Side-chain preferences of an antibody Fv directed at a WYL domain-containing protein

The target was a WYL domain-containing protein from Bacillaceae, of which the sequence studied may represent a single domain.

Target sequence: MKGQLRRAIENKKKIEMIYLSAEGMVTQRSITIIQMNETHLIAYCHKRRQRRMFKIDHILSLEETA

Starting Fv: VH: QVQLVQSGAEVKKPGASVKVSCKASGYTFTINLINWVRQATGQGLEWMGWMFGGKGRTGYAQKFQGRVTMTRNTSISTAYMELSSLRSEDTAVYYCARSLKLSQNQPRPSKAVWGQGTTVTVSS VL: QSVLTQPPSVSAAPGQKVTISCSGSSSINDDNYFYWYQQLPGTAPKLLIYSNNQRASGIPDRFSGSKSGTSATLGITGLQTGDEADYYCGTVDYSGGRYWVFGGGTKLTVL

Structure prediction before any mutation:
């Protein structure tokens, strides 16, 4: 997964992410990943039009926009 | 309608394994997360882990790490929980439960659903 | 991490109001959201309340939830004999490899 994330950052790919929220809900988000560290990433959330922080351990799946 | 239907009751000897199935219908399995929860007779609820239907990622409760395996078969929308090295204290009802999903196009999350439960008895 | 404590039992007469408390440890904070489940005898748990105070689909408004500090409360008004059940609070806890934490349950008796 981390290699996929690094390539997405380099290529500025638009990603569909399925994410487990702090509330314990499954959510789907359209993002462009800006940067990451070992535990978190920062991404532009296209629906909210703002930057958000996400825990990498809570990413359920990543797919390029089909 | 949205349903989770579990496999039937199991009787096992200590040291054996059990595999419980949970067949989902009425929703898209591959974008949802299933939790497994057990309940010994007269006891409270105990979370065992989650499994994501799409890519099959899992998160196990520390107590069960190394003994539990959660899998799925996406073509038949079925989740599985396998518990190995059974002991008498593993005697319980085992439930699968779908996590809530918040859709961008809906004001409310998806309906939460629990399976009917599967009784596993480990011989005393 | 999180430990949720509920009274083992509560009781009230039909038509009355009852509250069920769920006391969390000091690790409970603004990012912890409470859930409430009803378990009728011999059945699977049923979601009543999510996100502290939101009723699940099909749950009548006589069921309510709230969060104050580290504690959560389930309120039930207009008690009916069919409300006799076990009630569990729960929260999502991302730390320590745990996800779903349940209280020990409260048995409601409708006298």
């Amino acid at each position: 997964m981390k290699g996929q994330l690094r390539r997405a950052i380099e290529n500025k790919k638009k990603i569909e992410m399925i994410y487990l929220s702090a509330e314990g809900m499954v959510t789907q988000r359209s993002i462009t990943i800006i940067q990451m560290n070992e535990t978190h990433l920062i991404a532009y959330c296209h629906k909210r039009r703002q930057r958000r922080m996400f825990k990498i351990d809570h990413i359920l799946s990543l797919e390029e926009t089909a | 309608q949205v349903q989770l239907v579990q496999s039937g009751a199991e009787v096992k000897k200590p040291g054996a394994s059990v595999k419980v199935s949970c067949k989902a219908s009425g929703y898209t399995f591959t974008i949802n997360l299933i939790n497994w929860v057990r309940q010994a007779t007269g006891q409270g609820l105990e979370w065992m882990g989650w499994m994501f239907g799409g890519k099959g990622r899992t998160g196990y409760a520390q107590k069960f790490q190394g003994r539990v395996t959660m899998t799925r078969n996406t073509s038949i929308s079925t989740a599985y929980m396998e518990l190995s090295s059974l002991r008498s204290e593993d005697t319980a009802v085992y439930y699968c439960a779908r996590s809530l999903k918040l859709s961008q196009n809906q004001p409310r999350p998806s309906k939460a659903v629990w399976g009917q439960g599967t009784t596993v008895t480990v011989s005393s | 991490q999180s430990v949720l404590t509920q009274p083992p039992s509560v009781s009230a007469a039909p038509g009355q109001k009852v509250t069920i408390s769920c006391s969390g440890s000091s690790s409970i904070n603004d990012d912890n959201y409470f859930y409430w489940y009803q378990q009728l005898p011999g059945t699977a748990p049923k979601l009543l309340i999510y996100s502290n105070n939101q009723r699940a689909s099909g749950i009548p408004d006589r069921f309510s939830g709230s969060k104050s500090g580290t504690s959560a409360t389930l309120g039930i008004t207009g008690l009916q004999t069919g409300d006799e059940a076990d009630y569990y609070c729960g929260t999502v806890d991302y730390s320590g490899g745990r996800y779903w934490v349940f209280g020990g349950g409260t048995k409601l008796t409708v006298l």

Residues were numbered sequentially along each chain, without an antibody numbering scheme. The site lay mainly on the target's strands, which presented hydrophobic Ile18, Leu20, Met25, Val26 and Leu60 together with Gln28 and Arg29. Loops contributed Glu23, Lys47, Arg48 and Ile59, and a helix contributed Asp57 and His58. All structures and binding outcomes were computed predictions, and none was measured. Each candidate was made from the best design so far and compared with it.

(1) The first candidate combined heavy-chain Ile31→Val and Leu33→Tyr. Ile31 had rested on target Ile18, and Leu33 on target Leu20, Val26 and Leu60. Modelling suggested that the pair severely hindered recognition. No reliable pose emerged, although a tyrosine may have been too bulky for the hydrophobic patch that leucine occupied.

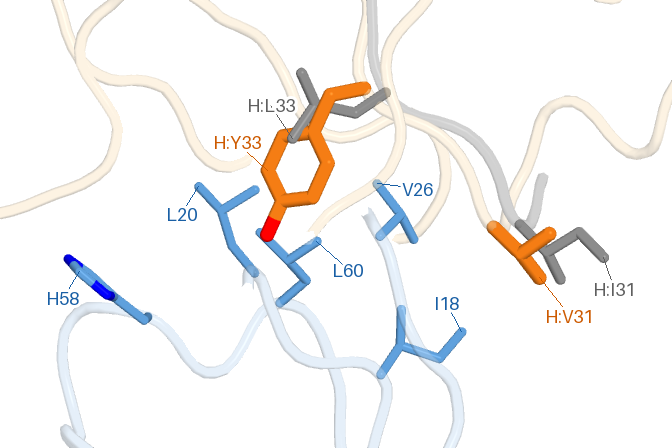
Heavy-chain Ile31→Val and Leu33→Tyr are overlaid on the earlier pose, with old side chains gray, new ones orange, and target Ile18, Leu20, Val26 and Leu60 blue. Throughout, dashed lines are the polar contacts of just the one model drawn; the text goes by what most predictions agree on, which may be fewer bonds.

(2) Heavy-chain Gln104→Glu was paired with light-chain Arg98→Ile. Gln104 had lain against target Lys47, whereas Arg98 had no persistent contact. The predicted effect on binding was favorable, and both mutations were carried forward. Glu104 touched target Arg29 as well as Lys47, and Ile98 met target Leu20 and His58. Light-chain Trp100 reached target Leu20 as heavy-chain Leu33 left it, and heavy-chain Arg57 lost contact with target Leu60. Either an acid among basic residues or added hydrophobic burial could have explained the gain.

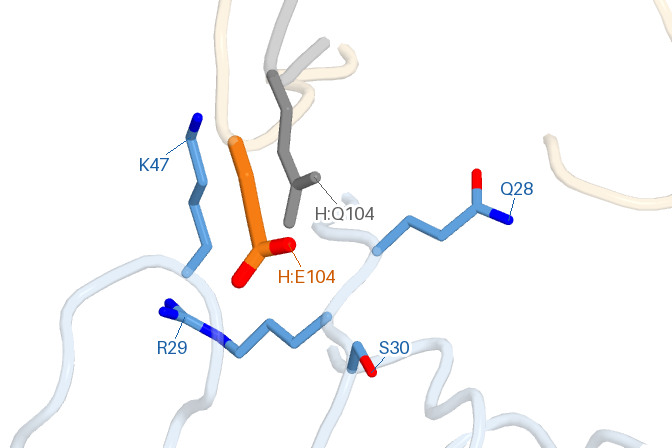
Heavy-chain Gln104→Glu is shown with target Gln28, Arg29, Ser30 and Lys47.

(3) The next candidate carried heavy-chain Pro109→Met and light-chain Tyr35→Asn. Pro109 had contacted target Met25, and Tyr35 had hydrogen-bonded to the backbone of target Glu23. The computed outcome was a less stable complex. Met109 still touched Met25, and heavy-chain Glu104 gained a salt bridge to target Arg48, but Asn35 made no lasting contact. It was probably too short to reach the target backbone.

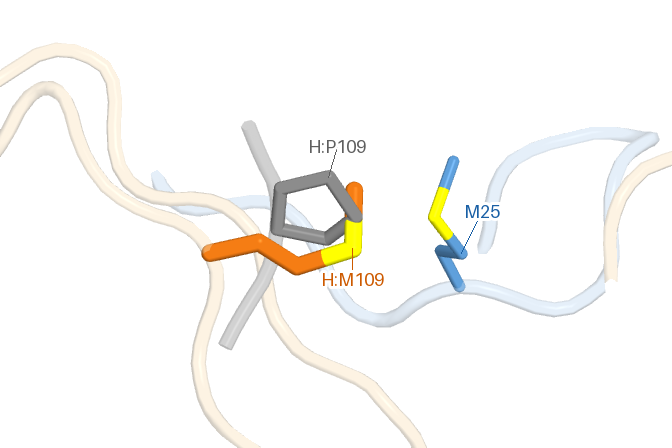
Heavy-chain Pro109→Met is shown beside target Met25.

(4) Heavy-chain Pro109→Ala and light-chain Tyr35→Asp altered the same partners of target Met25 and Glu23. For this pair, predicted binding was much lower. The complex could not be modelled with confidence, but aspartate plausibly combined insufficient reach with repulsion from Glu23.

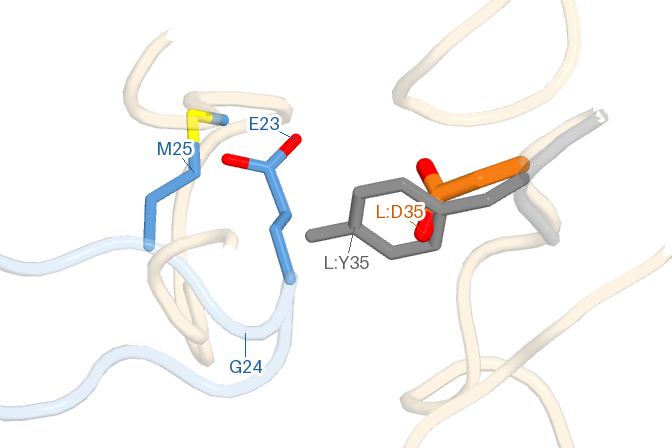
Light-chain Tyr35→Asp is overlaid on the earlier pose near target Glu23, Gly24 and Met25.

(5) Heavy-chain Arg57→His and light-chain Tyr35→His replaced residues that had hydrogen-bonded to the target backbone at Ile59 and Glu23, respectively. The mutations were predicted to render the Fv far less adherent to the target. No dependable pose was obtained, though histidine may have been too short to preserve either bond.

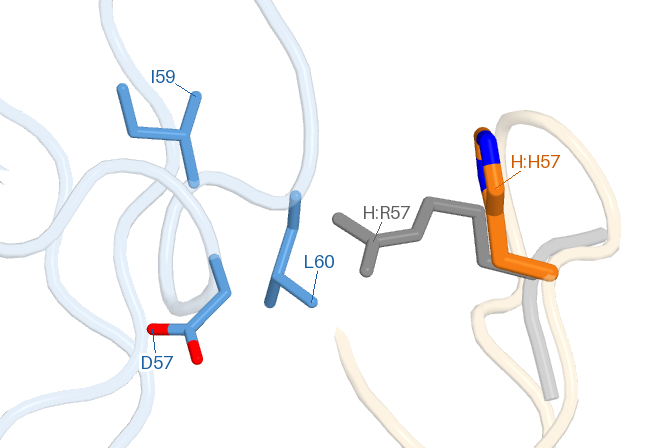
Heavy-chain Arg57→His is overlaid on the earlier pose near target Asp57, Ile59 and Leu60.

(6) Heavy-chain Leu100→Tyr accompanied the light-chain framework mutation Tyr50→His. Both original residues had pressed against target Met25, and Leu100 had also shared a backbone hydrogen bond with target Val26. In the model, the pair appeared to compromise binding severely. Those contacts survived, but heavy-chain Pro109 left Met25, and hydrogen bonds from heavy-chain Lys101 to target Gln28 and light-chain Ser51 to target Glu23 were lost. Altered shapes around Met25 may have displaced these neighbors.

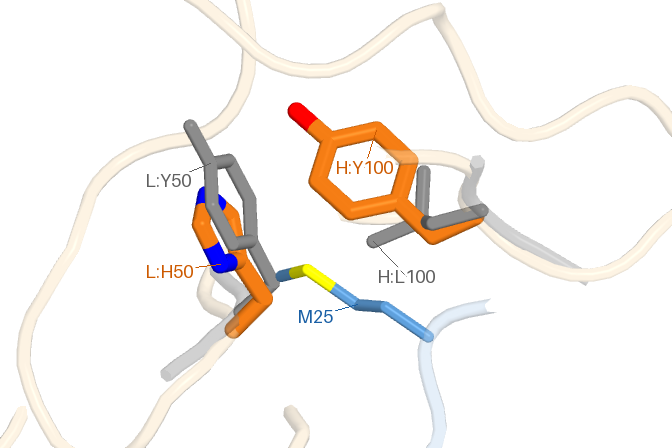
Heavy-chain Leu100→Tyr and light-chain Tyr50→His are shown with target Met25.

(7) Heavy-chain Ile31→Lys and Lys55→Asn changed residues that had touched target Ile18 and Ser61, respectively. Modelling suggested enhanced recognition, and this candidate became the best design so far. Lys31 kept the Ile18 contact and formed a salt bridge with target Glu63, while Asn55 hydrogen-bonded to the backbone of target Leu60. Lysine's aliphatic stem presumably stood in for isoleucine while delivering a charge, although neither mutation was assessed alone.

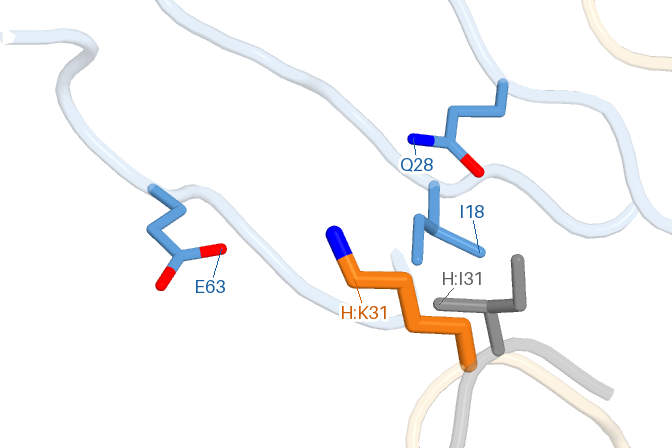
Heavy-chain Ile31→Lys is shown with target Ile18, Gln28 and Glu63.

(8) Heavy-chain Ser103→Ala was combined with light-chain Ser51→Phe. Ser103 had only grazed target Gln28, as Ser51 had target Glu23 and Met25. The predicted effect on binding was unfavorable. Phe51 settled against Glu23 and Met25, and heavy-chain Leu102 also reached Met25, so the contacts did not explain the decline.

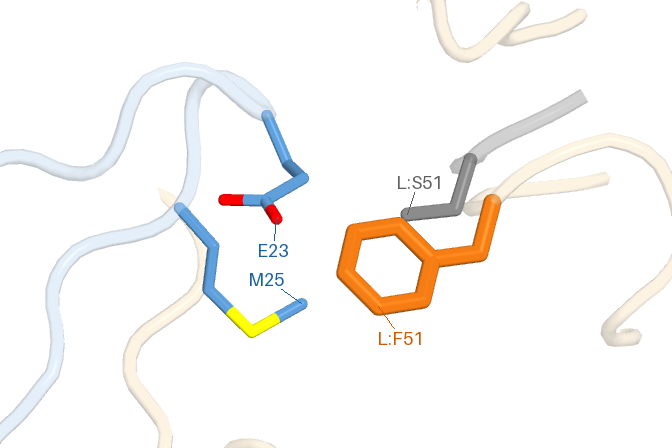
Light-chain Ser51→Phe is shown with target Glu23 and Met25.

(9) Heavy-chain Arg57→Met and Asn105→Tyr were examined next. Arg57 had hydrogen-bonded to the backbone of target Ile59, and Asn105 to target Lys47. The computed outcome was a greatly destabilized complex, for which no pose could be trusted. A methionine side chain cannot donate arginine's hydrogen bond, which offered one explanation, but the bulk of Tyr105 may also have contributed.

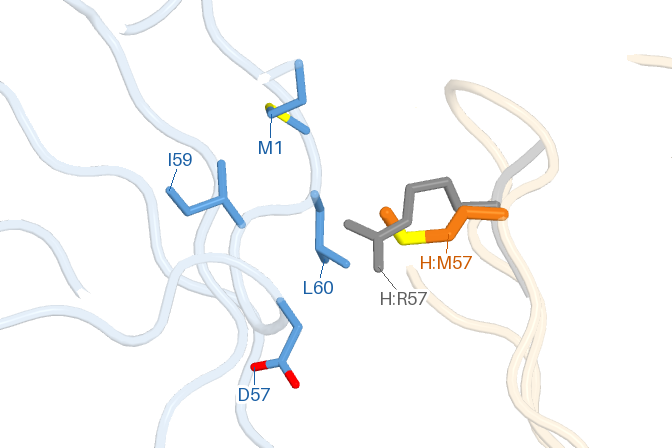
Heavy-chain Arg57→Met is shown with target Met1, Asp57, Ile59 and Leu60.

(10) Heavy-chain Asn55→Thr and Arg57→Tyr replaced the residues bonded to the target backbone at Leu60 and Ile59. For this candidate, binding was expected to be much lower. Thr55 only brushed Leu60, and Tyr57 lay on target Leu20, Val26 and Leu60. The pose shifted, and light-chain Tyr50 lost target Met25, suggesting that the original hydrogen bonds had helped to position the Fv.

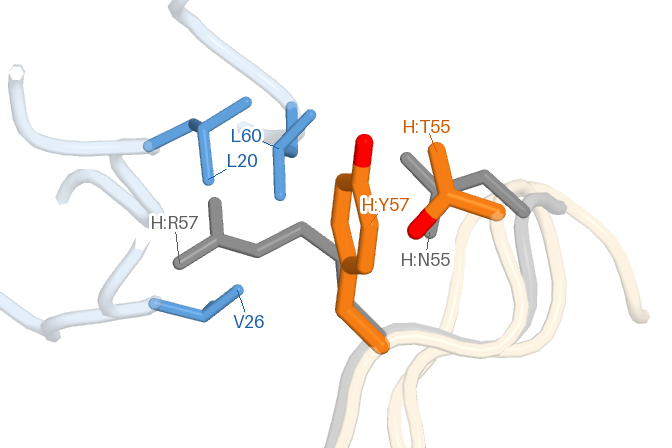
Heavy-chain Asn55→Thr and Arg57→Tyr are shown with target Leu20, Val26 and Leu60, with the earlier binder overlaid on the new pose.

(11) Light-chain Asp31→Phe and Tyr33→Lys both fell in CDR-L1. Asp31 had made marginal contact with target Ala22, and Tyr33 had leaned on target Glu23. The mutations were predicted to leave the Fv about as adherent as before, and they were not retained. Phe31 found no consistent partner, while Lys33 preserved the Glu23 contact, so little appeared to have been gained or lost.

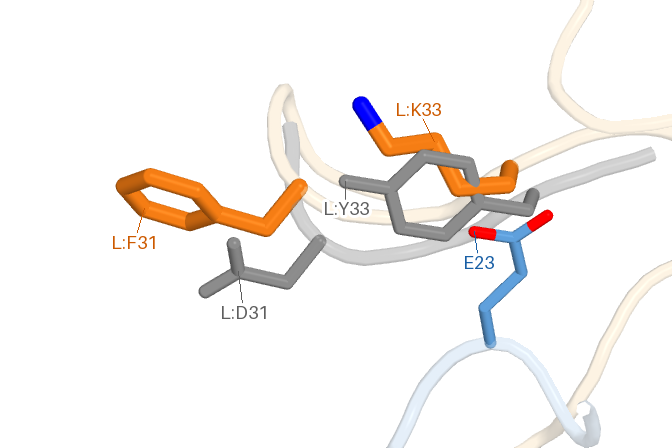
Light-chain Asp31→Phe and Tyr33→Lys are shown with target Glu23.

(12) Heavy-chain Leu100→Ile and Pro109→Trp changed CDR-H3 residues that had both rested on target Met25. In the model, the pair appeared to compromise binding. Ile100 retained that contact and the backbone bond to target Val26, and heavy-chain Leu102 reached Met25, but Trp109 had no stable contact. Its indole may have been too large for the space that proline had filled.

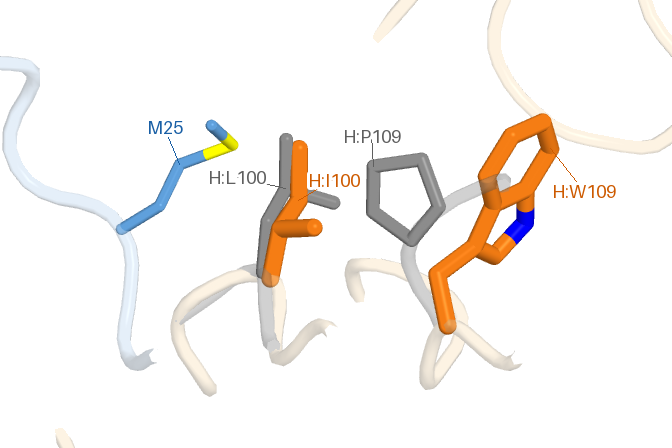
Heavy-chain Leu100→Ile and Pro109→Trp are shown beside target Met25.

(13) Heavy-chain Ser99→Ala was paired with heavy-chain Asn105→Pro. Ser99 had lightly touched target Gly24 and Val26, and Asn105 had hydrogen-bonded to target Lys47. Modelling suggested enhanced recognition, and both mutations were kept. Ala99 touched the same residues just as lightly and Pro105 made no persistent contact, but heavy-chain Glu104 gained a salt bridge to target Arg48. Proline may have stiffened the loop in a suitable conformation, although its effect could not be separated from that of Ala99.

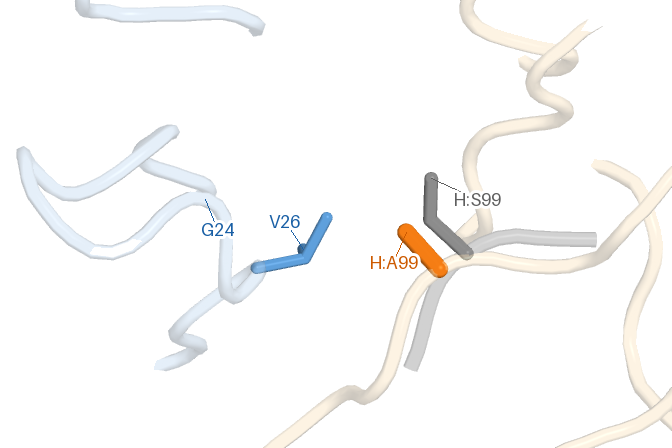
Heavy-chain Ser99→Ala is shown with target Gly24 and Val26.

(14) Heavy-chain Asn55→His and Lys101→Leu were introduced together. Asn55 had bonded to the backbone of target Leu60, while Lys101 had lain along target Val26 and Gln28 and hydrogen-bonded to the latter. The predicted effect on binding was strongly unfavorable. Without a reliable pose the cause remained uncertain, but leucine lacked a polar tip for Gln28, and histidine may have fitted poorly beside Leu60.

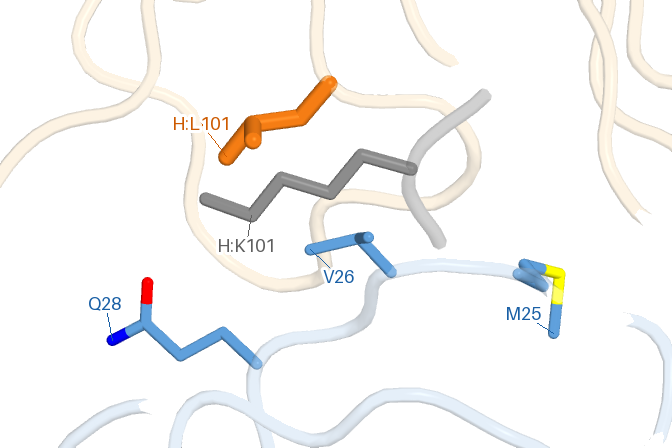
Heavy-chain Lys101→Leu is shown with target Met25, Val26 and Gln28.

(15) Heavy-chain Leu33→Val was combined with light-chain Tyr33→Met. The leucine had spanned target Leu20, Val26 and Leu60, and the tyrosine had contacted target Glu23. The computed outcome was a much less stable complex. The new methionine still touched Glu23, but the valine reached only Val26. Heavy-chain Pro109 left target Met25, while heavy-chain Leu102 gained target Met25 and Thr27. Valine probably left the hydrophobic patch underfilled, though the light-chain mutation could have shared responsibility.

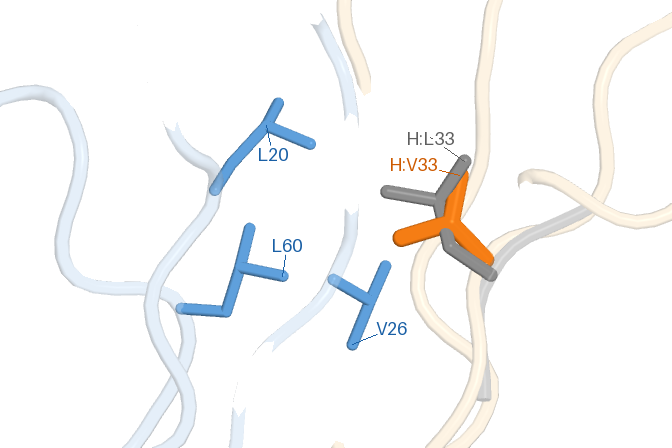
Heavy-chain Leu33→Val is shown with target Leu20, Val26 and Leu60.

The best design overall was candidate 13, which had a confidently modelled interface and was predicted to bind far better than the starting Fv. It carried heavy-chain Ile31→Lys, Lys55→Asn, Ser99→Ala, Gln104→Glu and Asn105→Pro, together with light-chain Arg98→Ile.

Final Fv: VH: QVQLVQSGAEVKKPGASVKVSCKASGYTFTKNLINWVRQATGQGLEWMGWMFGGNGRTGYAQKFQGRVTMTRNTSISTAYMELSSLRSEDTAVYYCARALKLSEPQPRPSKAVWGQGTTVTVSS VL: QSVLTQPPSVSAAPGQKVTISCSGSSSINDDNYFYWYQQLPGTAPKLLIYSNNQRASGIPDRFSGSKSGTSATLGITGLQTGDEADYYCGTVDYSGGIYWVFGGGTKLTVL

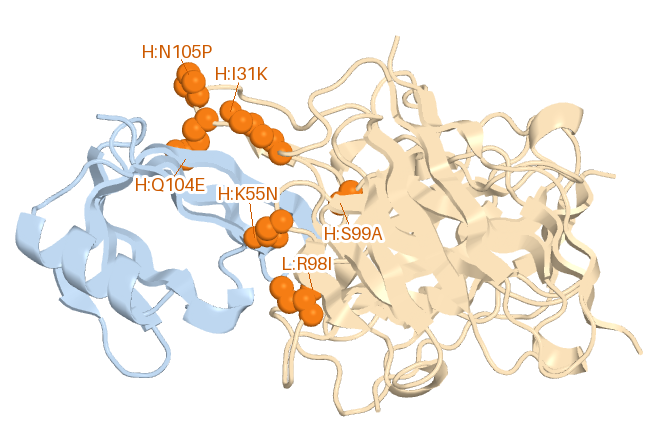
The final complex is shown with the target pale blue, the Fv pale orange, and side chains that differ from the start as orange spheres.

Taken together, the predictions favored hydrophobic coverage of the target's strands, although paired mutations left individual preferences as inferences. Heavy-chain Leu33, Trp50 and Phe52, with light-chain Ile98, covered the patch formed by target Ile18, Leu20, Val26 and Leu60. Heavy-chain Lys31 also lay on Ile18, though its salt bridge did not persist in the final model. Heavy-chain Leu100 and Pro109 and light-chain Tyr50 surrounded target Met25.

The predictions also favored hydrogen bonds to the target backbone. These came from the CDR-H3 main chain along target Val26 and Gln28, and from donors of suitable reach at heavy-chain Asn55 and Arg57 and light-chain Tyr35. A long polar side chain at heavy-chain position 101 suited target Gln28, and an acid at heavy-chain position 104 suited target Arg29, Lys47 and Arg48. The modelled results argued against replacing those donors, enlarging or shortening heavy-chain Leu33, or adding bulk around target Met25.